# Mutations in a minibinder against an Elusimicrobiota DUF5659 protein

The binder covers a largely helical surface of a DUF5659 domain-containing protein from an Elusimicrobiota bacterium. This surface comprises aromatic and aliphatic side chains, several charged residues and an adjoining loop.

Target sequence: MGSGFFLVRMRMKEINGSTAVTYSTRDYWLAGALLAAGHKLLRLDWQSGRAFFVFNDLEKCEQAAGAYWAGTLKVSAKVFTDALRTLKDRLYGNGYDKSRP

Starting binder, 85 residues: MISIREFLREAFLRKMSGKENLGEDVSLRKVAKVFDEVLEELLERFMEEFSSSSSSSEDEEEEEAEEYLDLLLDVWKEMIEESEN

Structure prediction before any mutation:
């Protein structure tokens, strides 16, 4: 499963005003599925060189993730592929100079 | 001597078994599982020279991983376009 620290609902009960309504995941494929299903990607958070995909609306994303794992989240293959490419471009900085010193 | 693109096509065809209609909505979990398995096979087969964890190759490793993912998505898109006809 791999949803340890990312049980955001439990942290939201304890923490006022931090990231109260967001859904976060490191799973690239799940993040692509959420984007393909129309959920709004807010930003990437980077911790120790690892990206966390942060989406708007915790409850809707949790429902969509549940549908994804159950195999009932369905979208056209083309839309999913486009979403995955969008995420890849954000991970690797496609719209920015990738040259590194 | 099989090209990486031919390897990807064959892996996709094997993993799909013709069970998905790419012109219709598909289970994203099933497609993602296919992508994950094909990518793992690709990396296992073709990243032999980066098996070492030498510190100086971290940037090259990241660029190669992006290239493989980019190629995987390109091949998949081509297969979708082929299935539309």
């Amino acid at each position: 499963m791999g949803s340890g620290f990312f049980l955001v609902r439990m942290r939201m009960k304890e923490i006022n005003g931090s990231t109260a309504v967001t859904y976060s995941t490191r799973d690239y494929w799940l993040a692509g599925a959420l984007l393909a299903a129309g959920h709004k990607l807010l930003r990437l958070d980077w911790q120790s060189g690892r990206a966390f995909f942060v989406f708007n609306d915790l409850e809707k994303c949790e429902q969509a993730a549940g549908a994804y794992w159950a195999g009932t989240l369905k979208v056209s293959a083309k839309v999913f592929t486009d979403a995955l490419r969008t995420l890849k471009d954000r991970l690797y900085g496609n719209g920015y100079d990738k040259s590194r010193p | 001597m099989i090209s990486i693109r031919e390897f990807l096509r064959e892996a996709f065809l094997r993993k799909m078994s013709g069970k998905e209609n790419l012109g219709e909505d598909v289970s994203l979990r099933k497609v993602a599982k296919v992508f994950d398995e094909v990518l793992e096979e690709l990396l296992e087969r073709f990243m032999e020279e980066f098996s070492s964890s030498s510190s100086s190759s971290e940037d090259e490793e990241e660029e190669e991983a992006e290239e493989y993912l980019d190629l995987l998505l390109d091949v998949w898109k081509e297969m979708i376009e082929e299935s539309e006809n």

All structures and binding effects here are computed and would need experimental confirmation. Each candidate mutates the baseline, the best binder so far, and mutated positions always belong to the binder.

1. V26Y, R29M and W76I. Loop residue V26 pairs its backbone with target V75, R29 in helix 2 contacts target Y68 and W69, and W76 in helix 3 hydrogen-bonds to target T81. All told, the variant is predicted to bind far more weakly. No reliable pose emerges, so the cause is unresolved.

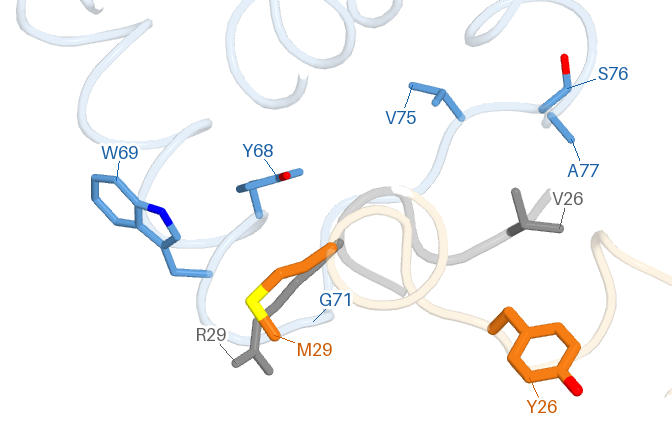
R29M and V26Y near target Y68, W69 and V75, with old side chains gray, new ones orange and target residues blue. In every panel, a dashed line is a polar contact in that particular model; some don't hold up in repeat predictions, and the text doesn't count them.

2. R29M and F35V. R29 hydrogen-bonds to the backbone of target W69, while F35 in helix 2 lies against target W29, F80 and L84. The predicted effect on binding is strongly negative. Placement is again uncertain. R29M is common to both candidates but is never tested alone.

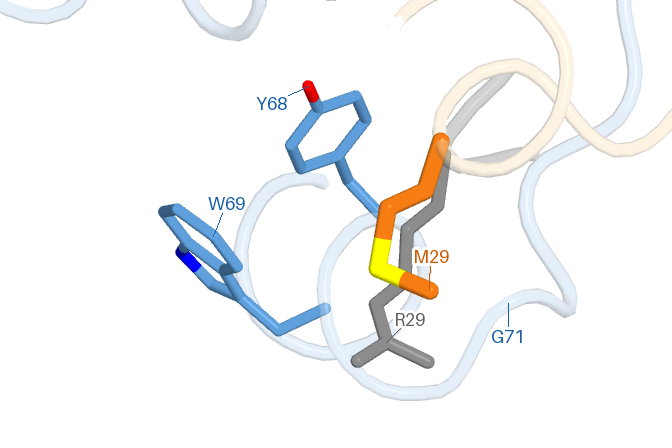
R29M beside target Y68, W69 and G71.

3. V26E, R29A and D74Q. V26 and R29 meet target V75 and Y68 respectively, and D74 in helix 3 forms a salt bridge with target R85. Relative to the baseline, these mutations greatly weaken the modelled association. A29 still reaches target Y68, but E26 and Q74 disengage. Losing both the backbone pairing and the salt bridge plausibly explains the drop.

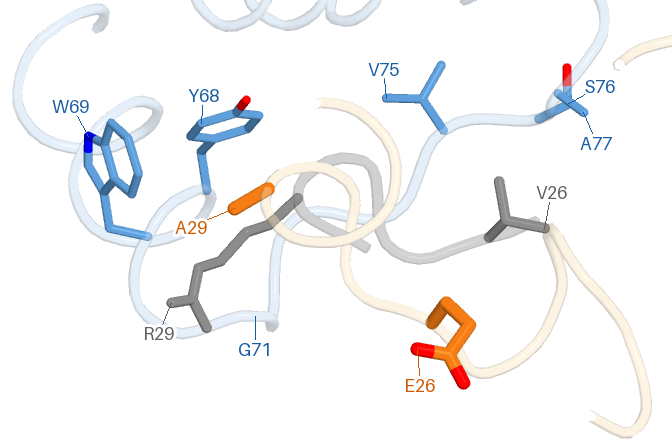
R29A and V26E near target Y68, V75 and A77.

4. L28A and K77E. L28 in helix 2 sits among target A33, Y68, L73, V75 and F80, while K77 in helix 3 grazes target T81. Overall, the variant is predicted to bind more strongly, and it becomes the baseline. A28 retains target Y68, F80 and a backbone bond to target L73. E77 bridges to target R85, despite the nearby negative charge of target D82. Charge complementarity may drive the gain, though neither mutation is isolated.

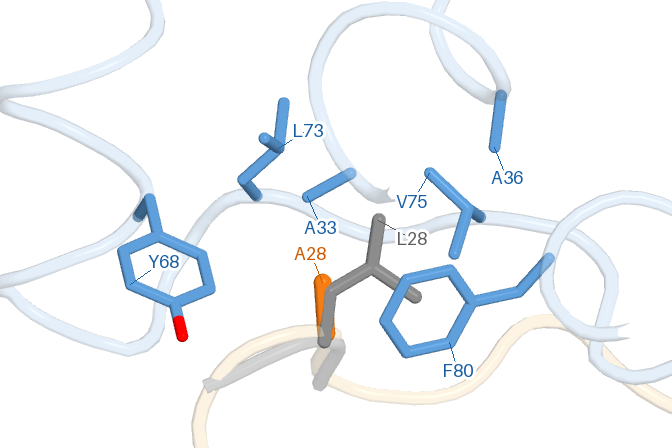
L28A among target A33, Y68, L73, V75 and F80.

5. A28W, F35M and E62W. A28 and F35 both touch target F80, and E62 in helix 3 brushes target Y92. The computed effect on binding is negative. W62 gains target W46, L91 and Y92, but W28 leaves target Y68 and M35 leaves target F80. Binder residues 25–27 also lose contacts, suggesting that tryptophan crowds the target loop.

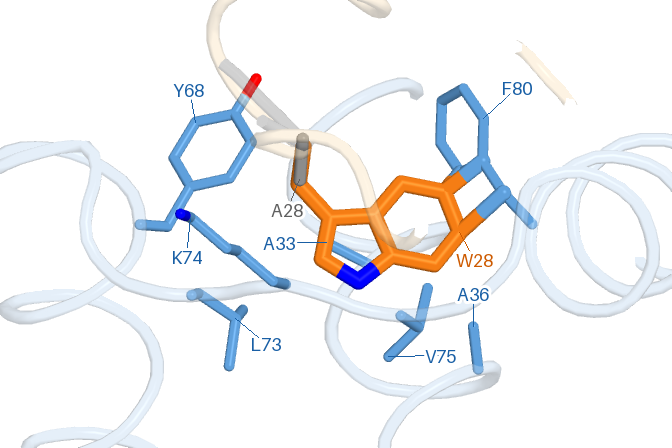
A28W near target Y68, K74, V75 and F80, with the old binder overlaid on the new pose.

6. L22M, D36E and L69M. Loop residue L22 skims target A77, D36 in helix 2 skims target W29, and L69 in helix 3 rests on target Y28 and K88. Against the baseline, the predicted association is essentially unaltered, and the mutations are not kept. E36 hydrogen-bonds to target W29, which M69 also reaches. Methionine appears to preserve leucine's nonpolar role at position 69.

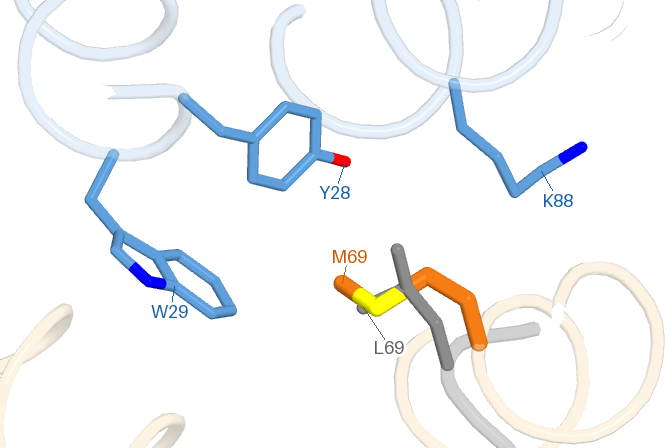
L69M beside target Y28, W29 and K88.

7. L69P, D74P and I80V. All lie in helix 3, contacting target Y28 and K88, R85, and A77 respectively. In sum, the variant is expected to bind far more weakly. P69 keeps its partners and V80 adds target K78, but the salt bridge from position 74 disappears. Proline lacks a backbone amide hydrogen, so it probably also destabilizes the helix.

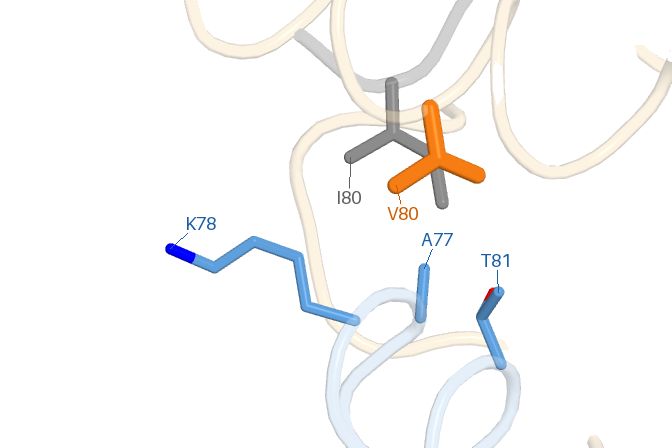
I80V near target A77, K78 and T81.

8. D36E, L69R and L73K. D36 lies at the edge of target W29, L69 meets target Y28 and K88, and L73 in helix 3 covers target L84 and R85. The modelled effect on binding is negative. E36 and R69 make no lasting contact, while K73 hydrogen-bonds to target Y28 and approaches target K88. Exchanging nonpolar packing for positive charge likely suits this basic patch poorly.

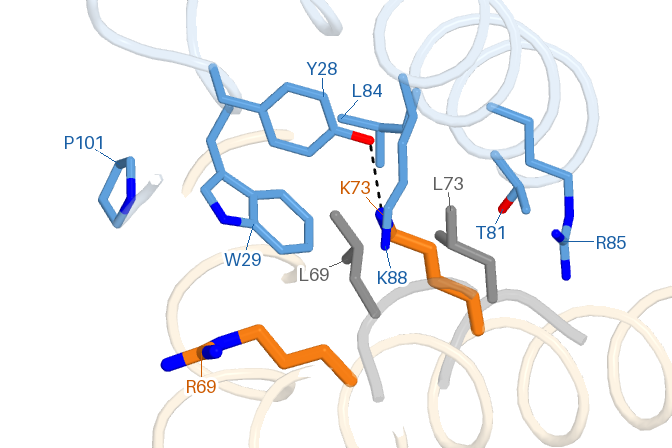
L73K and L69R near target Y28, L84, R85 and K88.

9. V26A and L39K. V26 nestles against target V75 and A77, and L39 in helix 2 touches target W29. Compared with the baseline, the pair weakens the predicted association. A26 keeps only its backbone bond, and K39 loses the target. Reduced nonpolar contact is the likely cost.

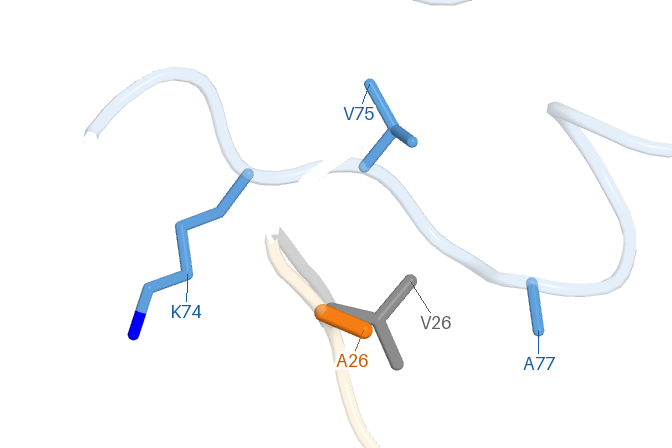
V26A beside target K74, V75 and A77.

10. R29N and E62N. R29 contacts target Y68 and W69, and E62 only just reaches target Y92. All told, the variant is predicted to bind no differently, so the baseline stands. N29 hydrogen-bonds to the backbone of target Y68, and N62 leans on target Y92. Arginine seems dispensable at position 29.

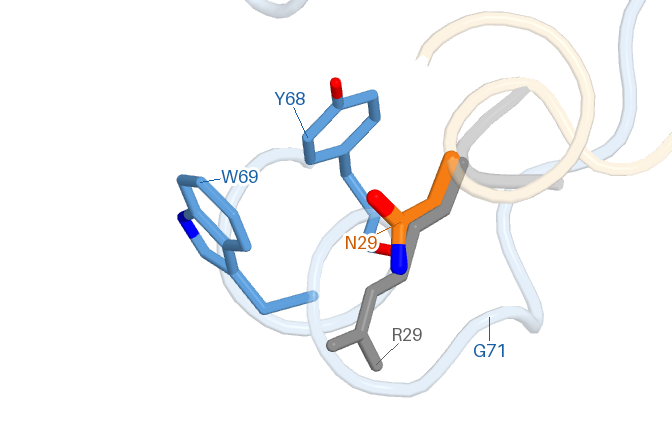
R29N near target Y68, W69 and G71.

11. L22F, L73A and D74N. L22 grazes target A77, L73 covers target L84 and R85, and D74 pairs with that arginine. The expected effect on binding is strongly negative. F22 remains peripheral, A73 loses target L84, and N74 offers target R85 only a hydrogen bond. Binder D70 also loses its bridge to that arginine, so packing and charge pairing probably suffer together.

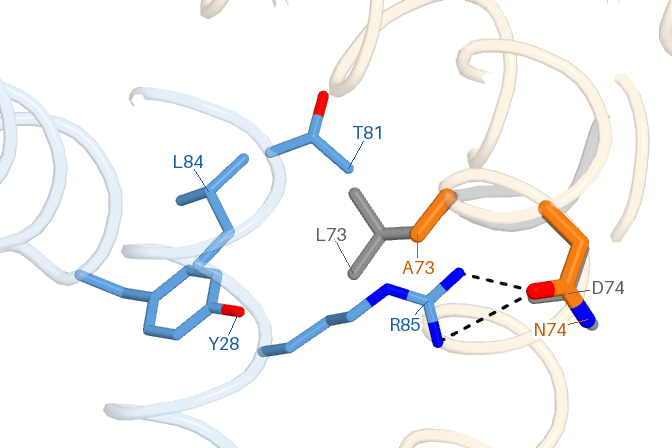
L73A and D74N near target L84 and R85.

12. E24L, L69Q and D70Y. Loop residue E24 brushes target A77, L69 contacts target Y28 and K88, and D70 in helix 3 bridges target R85 and K88. Relative to the baseline, these mutations weaken the computed association. New hydrogen bonds join L24 to target S76, Q69 to target K88, and Y70 to target K88 and D89. They apparently cannot replace the lost contact with target Y28 and the salt bridges, including that from binder E66.

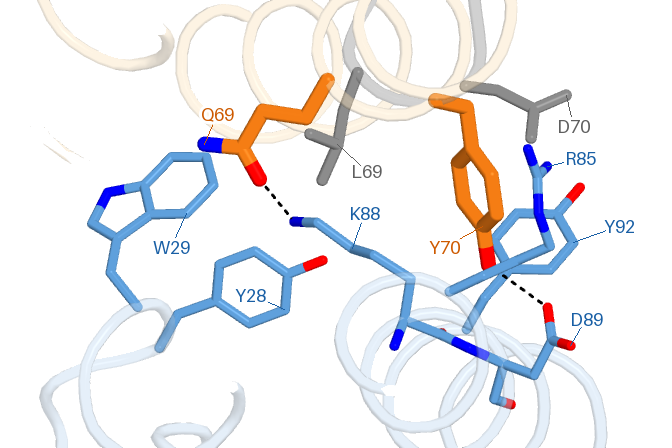
D70Y and L69Q near target Y28, R85, K88 and D89.

13. V26W, E66F and E77Q. V26 engages target V75 and A77, while E66 in helix 3 and E77 form salt bridges with target K88 and R85 respectively. Overall, the variant is predicted to bind more weakly. W26 loses the backbone pairing, F66 lies against target K88 and L91, and Q77 hydrogen-bonds to target R85. Both the loosened loop and the removed charges may contribute.

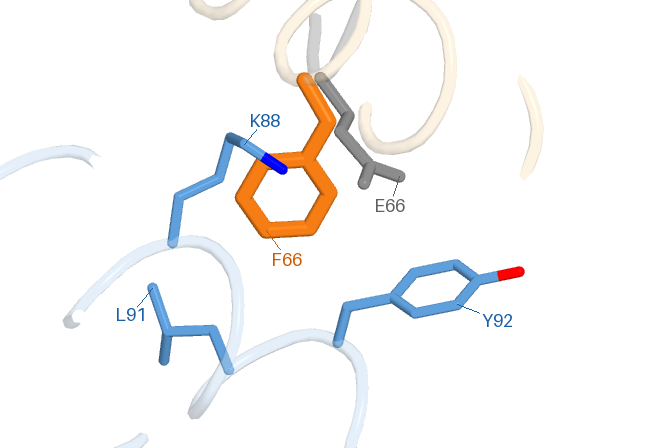
E66F beside target K88, L91 and Y92.

14. R29A, F35L and E62W. R29 contacts target Y68 and W69, F35 spans target W29, F80 and L84, and E62 skims target Y92. The predicted effect on binding is positive, and this candidate becomes the baseline. A29 retains target Y68 and L35 retains target W29. W62 covers target L91 and Y92, with a backbone hydrogen bond involving the latter. Binder A32 and D36 regain target F80 and W29 respectively, so helix 2 may seat better. R29A and E62W also appear in candidates predicted to be weaker, so credit belongs to the combination.

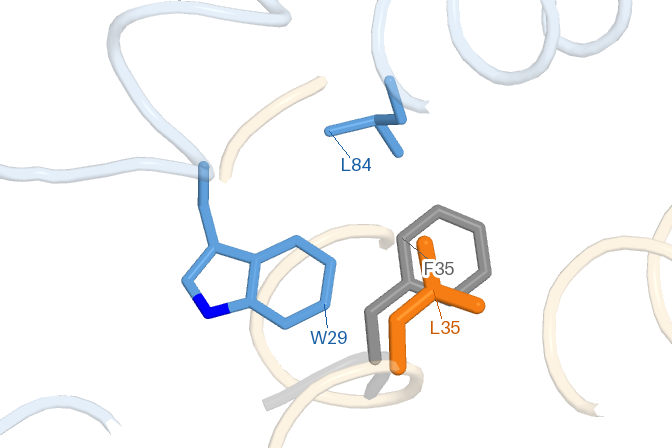
F35L near target W29 and L84, with the old binder overlaid on the new pose.

15. E63D and A65V. Both original residues, in helix 3, lie at the fringe of target Y92. Against the baseline, the modelled association is about the same, and neither mutation is kept. The replacements remain just as marginal, which probably explains the tolerance.

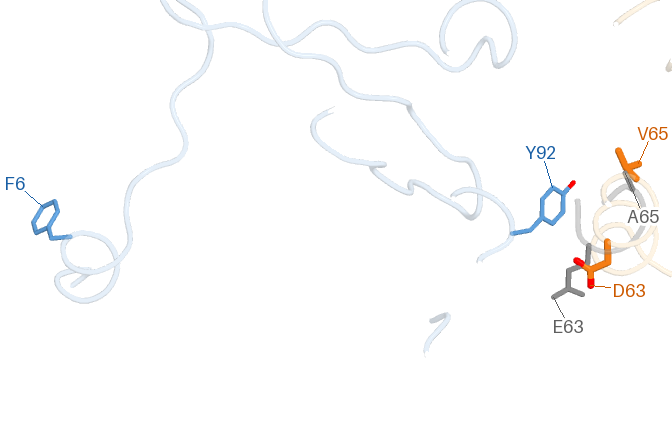
A65V and E63D near target F6 and Y92.

16. L8I, E58D and D59E. L8 in helix 1 and the two acidic residues in helix 3 have no persistent target contact. In sum, the variant is expected to bind no differently, and the baseline stays. These conservative replacements likewise sit outside the interface.

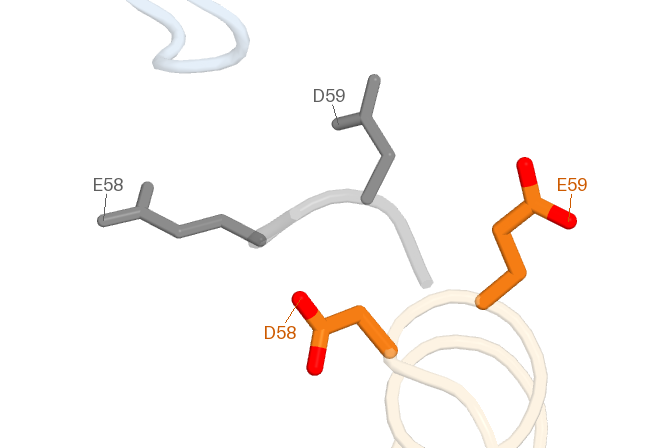
E58D and D59E, with the old binder overlaid on the new pose and no target residue close enough to draw.

17. A32G, D36G and D59E. A32 in helix 2 touches target W29 and F80, D36 hydrogen-bonds to target W29, and D59 has no stable partner. The computed effect on binding is neutral, so the mutations are not carried forward. Both glycines make only glancing contact, suggesting that the original side chains contribute little.

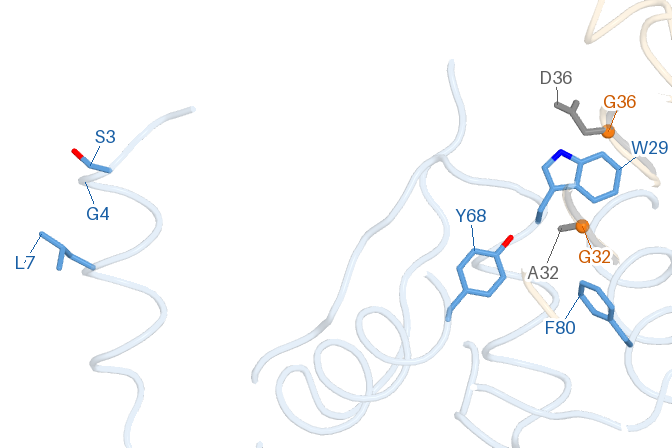
A32G and D36G near target W29, Y68 and F80.

18. E44S, D70Y and L73A. E44 in helix 2 is clear of the target, D70 bridges target R85 and K88, and L73 covers target L84 and R85. Relative to the baseline, these mutations greatly weaken the predicted association. The binder shifts, with Y70 against target Y28, K88, L91 and Y92, and A73 scarcely engaged. Removing neighboring charged and nonpolar anchors probably lets helix 3 slide.

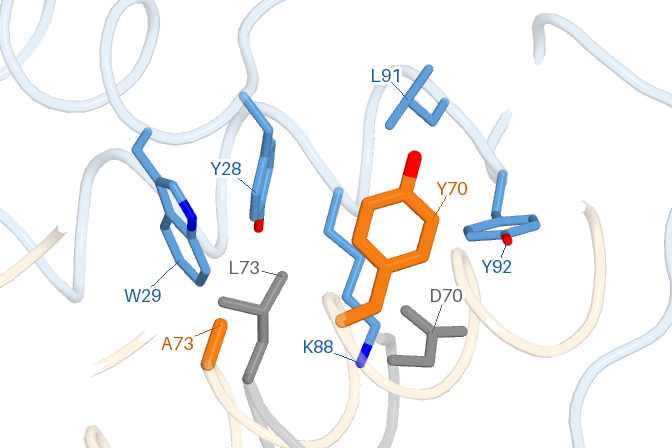
D70Y and L73A near target Y28, K88 and Y92, with the old binder overlaid on the new pose.

Candidate 14 is the best design overall, carrying L28A, R29A, F35L, E62W and K77E. Its interface is modelled with confidence, and it is predicted to bind more strongly than the starting binder.

Final binder: MISIREFLREAFLRKMSGKENLGEDVSAAKVAKVLDEVLEELLERFMEEFSSSSSSSEDEEWEEAEEYLDLLLDVWEEMIEESEN

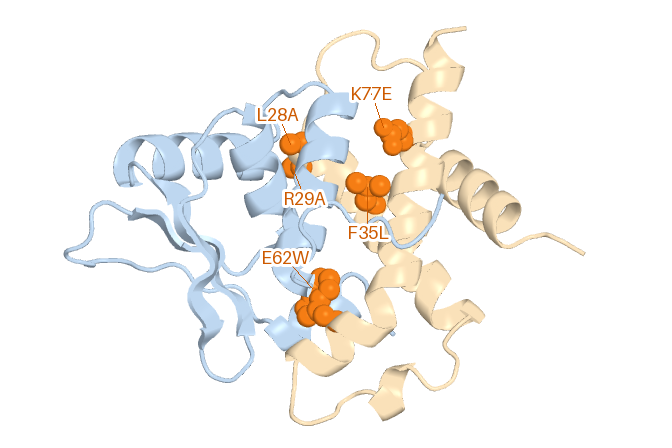
The final complex, with the target pale blue, the binder pale orange and side chains that differ from the start as orange spheres.

The predictions favor a binder that answers target R85 and K88 with acidic side chains at positions 66, 70, 74 and 77. Beside these, they favor leucine at 73 against target L84, and leucine or methionine at 69 against target Y28. In the loop, valine at 26 suits target V75 and A77 while keeping its backbone paired. Alanines at 28 and 29, leucine at 35 and tryptophan at 62 fit the aromatic surfaces of target Y68, F80, W29 and Y92. Positions 32, 36, 63 and 65 appear tolerant.

The predictions disfavor removing those acids, shrinking L73, replacing V26, putting tryptophan at 28, placing positive charge at 69 or 73, and introducing proline into helix 3. Because every candidate combines mutations, these preferences for individual positions remain inferences.